Researcher: The target is a bacterial HNH endonuclease: MKLTSELVPKTAWYSNVRSNVTRAEWDVIRHQVYANAGNICEICGGKGKRHAVECHEVWEYDDNTNIQKLVRMIALCPACHSVKHLGRARAVGIYNEALAQLQKVNGITAAEANAYSSTVFAQWRERSKYKWKLDIKNLNKYINKIKKTGKNYAW

The starting nanobody, numbered sequentially along its chain, is: QVQLQESGGGLVQAGGSLRLSCTYSGQDSSIRPMGWFRQAPGKERETVATISILGLTTQYADAVKGRFTISRDNAKDTVYLEMNSLKPEDTAVYYCASLRRRGGRLIVVNWGQGTQVTVSS

A model of the two together, with the target as the first chain:
């Protein structure tokens, strides 16, 4: 499927890049990601209305070692990004819109989308039983150019 | 749990240089801001320098600005303090710490064991 959902385990909720960098650092990352994507969604090729794309952290979870690896950052339209955060989509009342986007992008039925969502939450529940070690080595590729200038940003 | 191990302390003449290292491991350790702190005999522990997760944001105590440089290498899970133009007043136990950003301020989450730096005149 082109559009998938990888929910962050409860035990890793604040162990992400967004929560642990300054706003200035996040802006450096996300503006590179948007530019590299040409300001369109890297999954569906669409754009949002108020802003074209949002920056999403792509994590891989190794269930045998409990290592969560940052693979890359991607630009997503708000609709595709809501599918990446189905728990939040429920909490803010846009879950049905997220499932509609999942159906549209993947070419699947409502029944298939609901079944997939159930597997996503089941996987989240299982992974939430464990603590996860971060591997963020890939983050360096987004900051190496700016580090070379020696520019210091405010907190 | 985050584990922190300092190294590189020692005895040095005034005007000399030292480089401290701190390796970190454990849950969340690679995604936290880091800092160096110091405690001289009979004094309270004080902030020396802090660095963000990406290394793009740093902060220094006034007493060390221009002489000390904090840096990090996330591939090696290590934070450094390069200390130049050392003065006897820099004599202290130096501590590595992992931090958390909360409400625009930095809070210490874990402390290292400390490493002694002694600057003789």
């Amino acid at each position: 499927m082109k559009l998938t959902s990888e929910l962050v385990p409860k035990t890793a909720w604040y162990s992400n890049v967004r929560s642990n960098v300054t706003r200035a650092e996040w802006d450096v990352i996300r503006h590179q990601v948007y530019a590299n994507a040409g300001n369109i969604c890297e999954i569906c090729g669409g754009k949002g209305k108020r802003h074209a794309v949002e920056c999403h952290e792509v994590w891989e979870y190794d269930d045998n070692t409990n290592i969560q690896k940052l693979v890359r950052m991607i630009a997503l339209c708000p609709a595709c990004h809501s599918v990446k955060h189905l728990g939040r989509a429920r909490a803010v009342g846009i879950y049905n819109e997220a499932l509609a986007q999942l159906q549209k992008v993947n070419g699947i039925t409502a029944a298939e989308a609901n079944a997939y969502s159930s597997t996503v939450f089941a996987q989240w529940r299982e992974r939430s039983k464990y603590k996860w070690k971060l591997d963020i080595k890939n983050l360096n590729k987004y900051i190496n150019k700016i580090k070379k200038t020696g520019k210091n940003y405010a907190w | 749990q985050v584990q922190l191990q300092e190294s590189g302390g020692g005895l040095v003449q005034a005007g000399g240089s030292l480089r401290l290292s701190c390796t970190y491991s454990g849950q969340d350790s690679s995604i936290r801001p880091m800092g160096w702190f110091r405690q001289a005999p009979g004094k309270e522990r004080e902030t020396v320098a802090t660095i963000s997760i990406l290394g793009l944001t740093t902060q220094y105590a006034d007493a060390v600005k221009g002489r000390f440089t904090i840096s990090r290498d996330n591939a090696k899970d290590t934070v450094y303090l390069e200390m130049n133009s050392l003065k006897p007043e820099d004599t202290a136990v130096y501590y590595c710490a992992s931090l958390r950003r909360r409400g625009g301020r930095l809070i210490v989450v874990n402390w290292g064991q400390g490493t002694q730096v002694t600057v003789s005149s």

Modeller: All structures and binding changes here are computed predictions, not observations.

Researcher: Is I53L/L54R/L56V/T58H expected to increase the binder's affinity?

Modeller: No, a decrease is expected. These CDR2 changes leave no reliable pose. Binder L54 originally packs against target V21, E25, I29, L139 and I143, a mostly hydrophobic patch that may resist arginine's charge. With four changes together, the cause stays open.

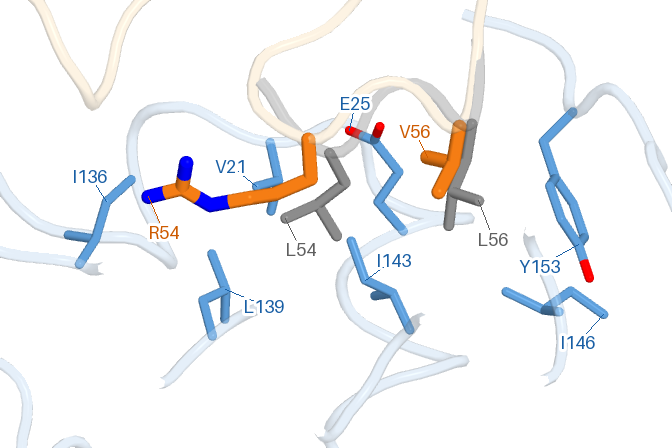
L54R and L56V overlaid on the earlier pose near target V21, E25, L139 and I146, with old side chains gray, new ones orange and target residues blue. Each close-up shows one of several predicted models, with close polar atoms joined by dashes; the description keeps to bonds found in a majority of the models.

Researcher: What is the expected outcome of I31Q/P33R?

Modeller: Probably diminished binding, with no dependable pose. In CDR1, I31 rests against target S15, L134 and I136, and P33 against target W155. Polar replacements may suit these largely nonpolar contacts poorly.

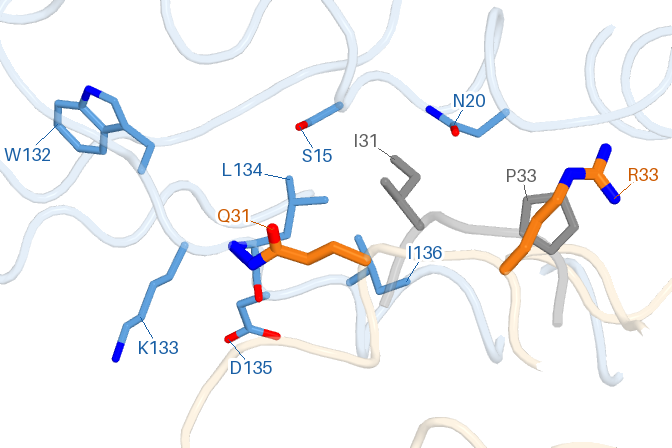
I31Q and P33R near target S15, N20, L134 and I136.

Researcher: What does I31M/T50I/L56F/R101F do to binding?

Modeller: It weakens predicted binding and leaves the pose uncertain. Binder T50 originally grazes target W155, and R101 in CDR3 packs against it. Binder L56 meets target E25, I146 and Y153. All four replacements are hydrophobic, so greasiness alone seems insufficient.

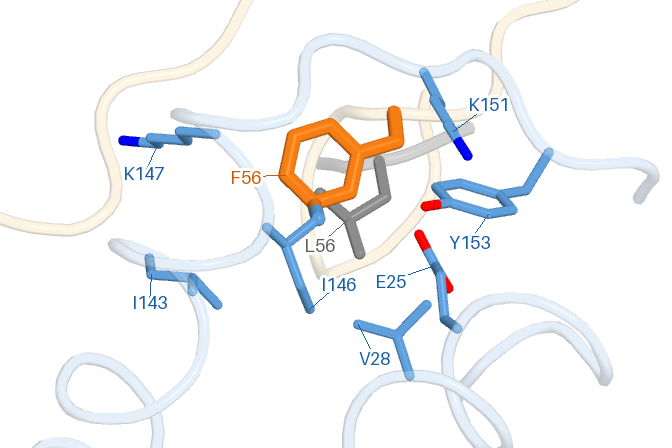
L56F near target E25, I146 and Y153.

Researcher: Does S52Y/R101K gain or lose affinity?

Modeller: It gains predicted affinity and becomes the incumbent. In CDR2, S52 hydrogen-bonds to target E25 and touches W155, whereas tyrosine lies against target N20, V21 and T22. K101 trades arginine's W155 contact for packing and a backbone hydrogen bond with target V21. CDR1 also picks up contacts with target T11, S15 and N20. This mutant cannot apportion the credit.

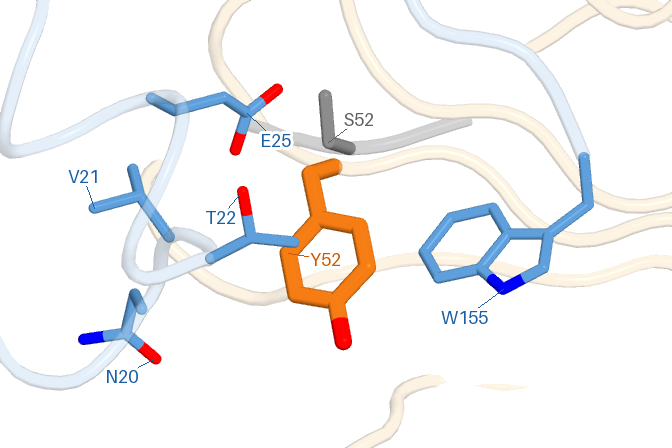
S52Y among target N20, V21, T22, E25 and W155.

Researcher: Does Y52S/T57I/G104T/V108P cost us any binding?

Modeller: Yes, a large predicted loss, with no trustworthy pose. It removes the tyrosine ring and the CDR2 hydroxyl of T57, a residue that hydrogen-bonds to target E25. Either might matter. G104 and V108, in CDR3, have no lasting target contact in the incumbent.

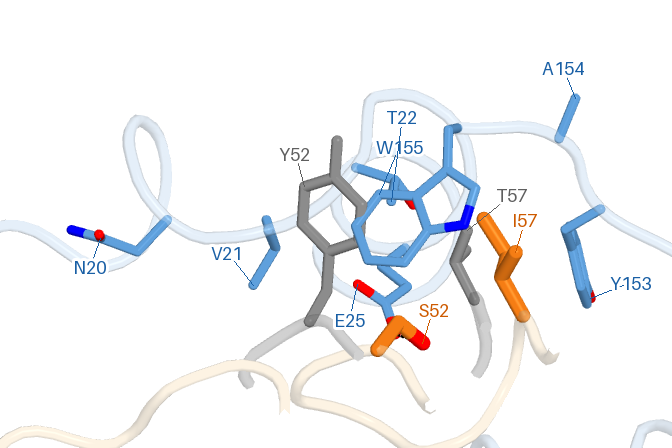
T57I and Y52S near target T22, E25 and W155.

Researcher: Is Y52L expected to increase affinity?

Modeller: No, a decrease is expected. Leucine keeps target V21 and touches W155 but gives up N20 and T22, while CDR1 loses packing against target S15 and N20. A branched side chain apparently cannot replace the broad ring.

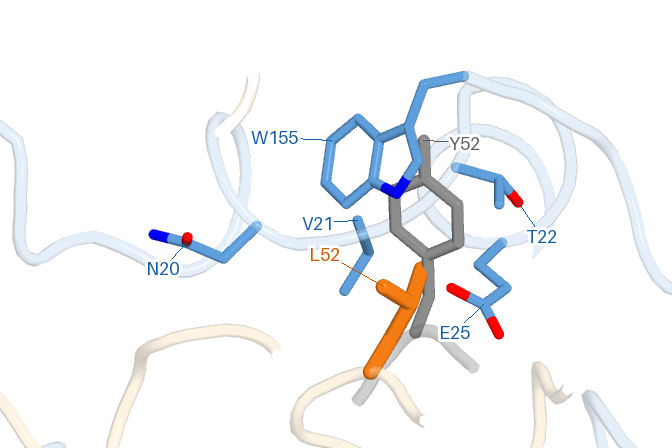
Y52L near target N20, V21, T22 and W155.

Researcher: What is the expected outcome of Y52D?

Modeller: Probably greatly diminished binding, and no pose is convincing. Aspartate removes the ring and would put a negative charge near target E25, which plausibly repels it.

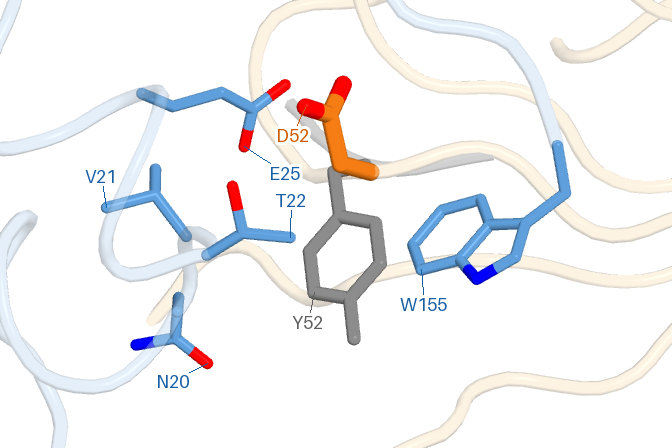
Y52D overlaid on the earlier pose near target N20, V21, T22 and E25.

Researcher: What does Y52S alone do?

Modeller: It weakens predicted binding. Serine recovers its hydrogen bond to target E25 and its W155 contact, but the packing on target N20, V21 and T22 goes, as do CDR1 contacts with target T11 and N20. Since K101 stays, this isolates a contribution from the tyrosine.

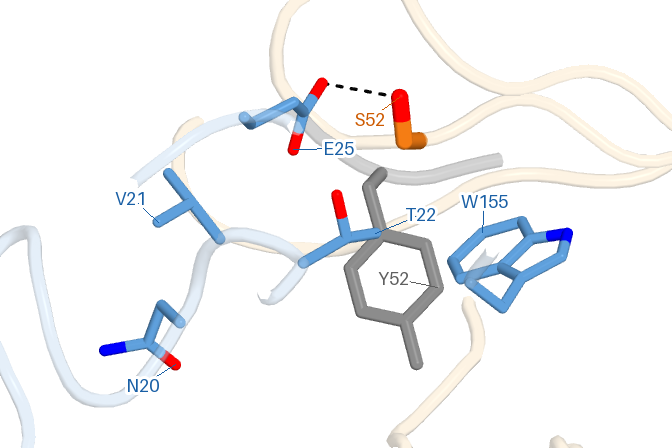
Y52S beside target N20, V21, T22, E25 and W155.

Researcher: Does R102W gain or lose affinity against the incumbent?

Modeller: Neither, by prediction, so R102 stays. Neither side chain at this CDR3 position holds a persistent target contact, which probably explains the indifference.

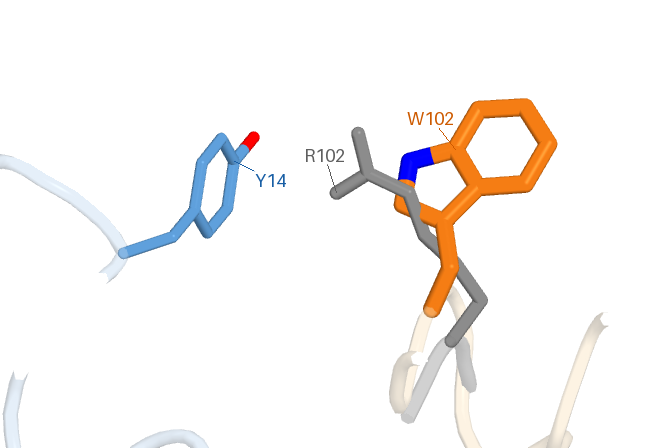
R102W with target Y14.

Researcher: Does L54F cost us anything?

Modeller: No, it brings a large predicted gain and is carried forward. Phenylalanine keeps leucine's contacts with target V21, E25, I29, L139 and I143, and reaches I146 too. The larger ring probably fills this patch between helices more completely. Binder R100 also meets target Y14, although T57 loses its backbone hydrogen bond to target E25.

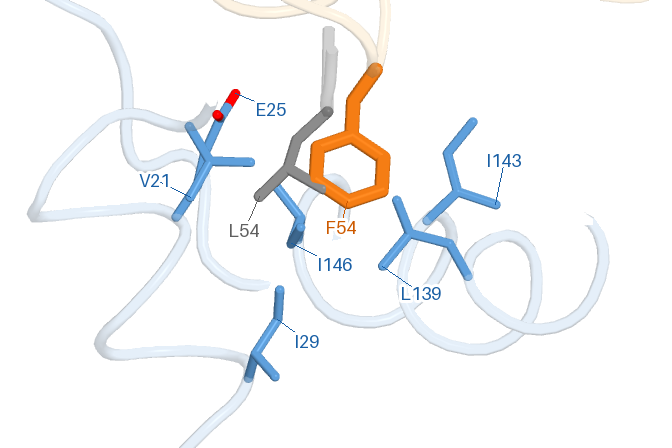
L54F among target V21, E25, I29, L139, I143 and I146.

Researcher: Is R32S/F54H/L56D/K101R expected to increase affinity?

Modeller: No, a large decrease is expected, with no credible pose. Histidine brings polarity to the patch F54 fills, and aspartate replaces a leucine resting on target I146 and K147. Both could hurt, but the mutant also replaces K101, which bonds to target V21's backbone, and R32, which brushes target N20.

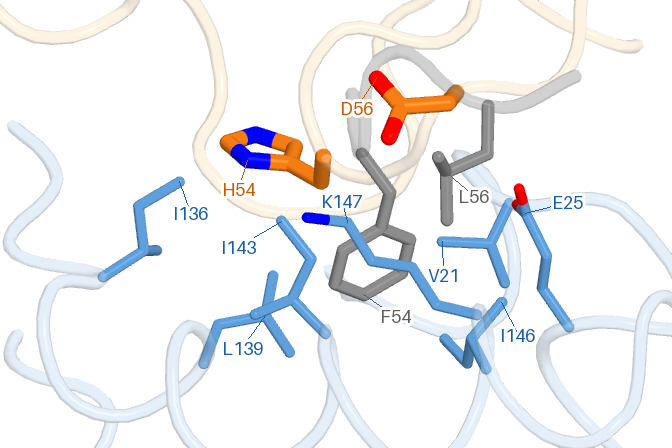
F54H and L56D overlaid on the earlier pose near target L139, I143, I146 and K147.

Researcher: What is the expected outcome of I53V?

Modeller: Probably improved binding, making this the incumbent. Isoleucine only skims target N20, V21, I136 and L139. The smaller valine packs against L139, and binder F54 now also reaches target Y142. Trimming one carbon may let CDR2 sit more snugly.

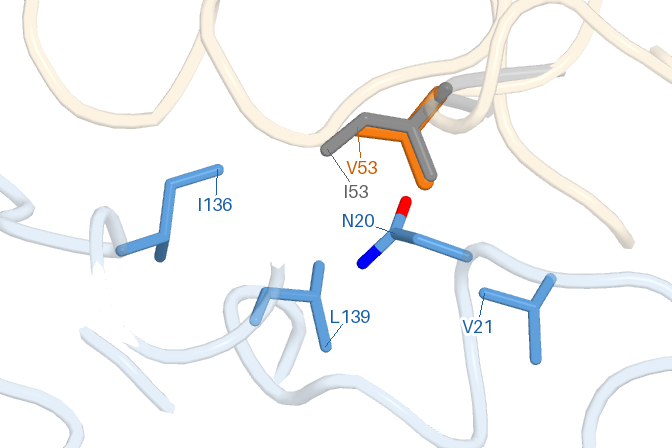
I53V near target N20, V21, I136 and L139.

Researcher: What does G104T do to binding?

Modeller: Nothing notable; predicted binding holds steady, and the incumbent stands. Neither glycine nor threonine engages the target consistently here.

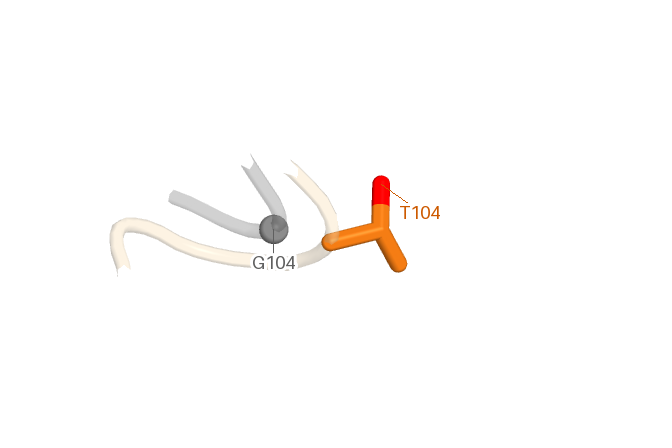
G104T, with no target residue close enough to draw.

Researcher: With F54 and V53 in place, does Y52S gain or lose affinity?

Modeller: It loses a great deal of predicted affinity. Serine again swaps the ring's packing for target E25 and W155, and the pose moves. Binder Q27 lets go of target T11 and K131, and D28 of target S15. The tyrosine may help position the whole nanobody.

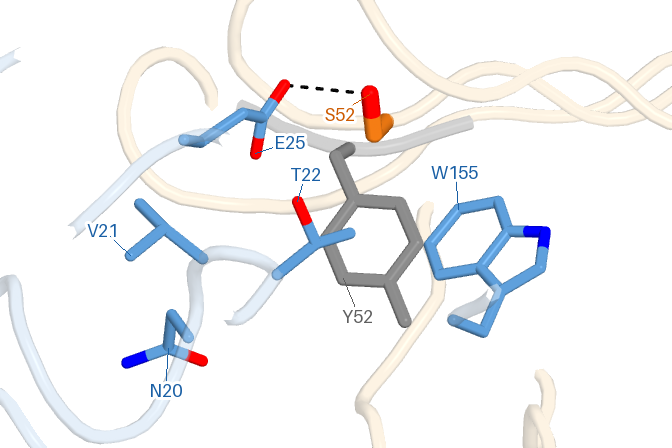
Y52S near target V21, T22, E25 and W155.

Researcher: Does S30I cost us any binding?

Modeller: Yes, a loss is predicted. In CDR1, serine only lightly touches target L134 and I136, while isoleucine packs against both. That looks like a good hydrophobic match, so the contacts don't explain the result.

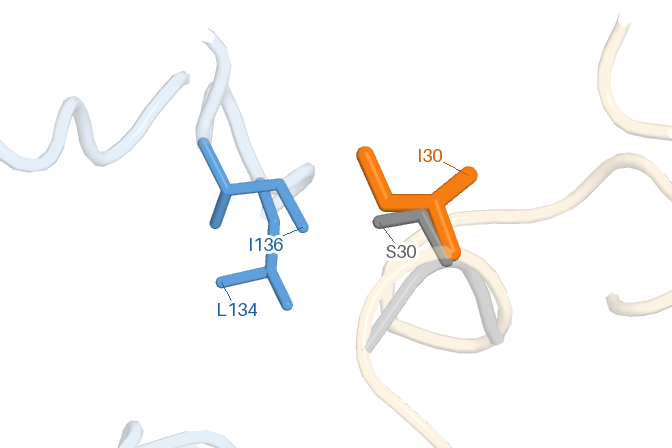
S30I beside target L134 and I136.

Researcher: Is S29A/T57A/G104T/V108P expected to increase affinity?

Modeller: Yes, an increase is expected, and all four changes are kept. A57 packs against target Y153, giving up threonine's contact with target T22 and hydrogen bond to E25. Binder Q27 also loses its bond to target T11. The other three positions have no stable contact before or after. G104T alone appears neutral, but no single change can claim the gain.

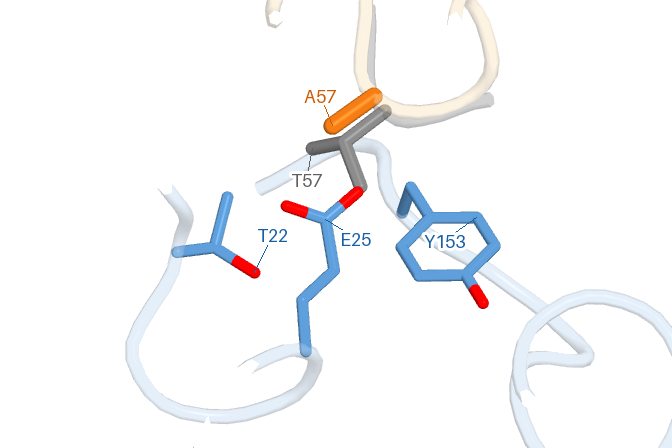
T57A near target T22, E25 and Y153.

Researcher: What is the expected outcome of Y52P?

Modeller: Probably sharply diminished binding, without a reliable pose. Proline cannot span target N20, V21 and T22 as tyrosine does, and its rigid backbone may distort CDR2.

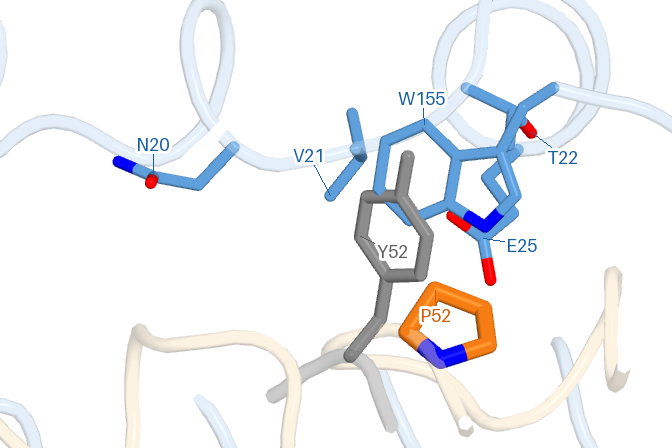
Y52P near target N20, V21, T22 and E25.

Researcher: Which design comes out best?

Modeller: The one carrying S29A/S52Y/I53V/L54F/T57A/R101K/G104T/V108P, which has a confidently modelled interface and far better predicted binding than the start: QVQLQESGGGLVQAGGSLRLSCTYSGQDASIRPMGWFRQAPGKERETVATIYVFGLATQYADAVKGRFTISRDNAKDTVYLEMNSLKPEDTAVYYCASLRKRGTRLIPVNWGQGTQVTVSS

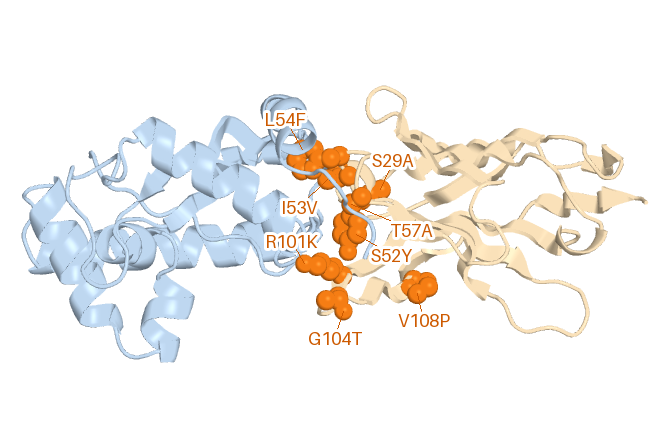
The final complex, with the target pale blue, the binder pale orange and changed side chains as orange spheres.

Researcher: What does this target want from a binder?

Modeller: The predictions favor two aromatic anchors in CDR2. Y52 covers target N20, V21 and T22, while F54 fills the patch formed by target V21, E25, I29, L139, Y142, I143 and I146. Between them, valine at 53 is preferred to isoleucine, resting on target L139.

Supporting contacts in the best design are less well tested individually. Binder L56 meets target I146 and K147, A57 meets target Y153, Q59 meets target W155, and K101 bonds to target V21's backbone. In CDR1, Q27 pairs backbones with target L134, D28 hydrogen-bonds to target S15, and hydrophobic I31 packs against target residues including L134 and I136.

The predictions argue against serine, leucine, aspartate or proline at binder position 52, and isoleucine at 30. Polar or charged residues at 31, 54 and 56 look risky, though they appear only in combinations. Single changes at 102 and 104, which lack lasting target contact, make little predicted difference.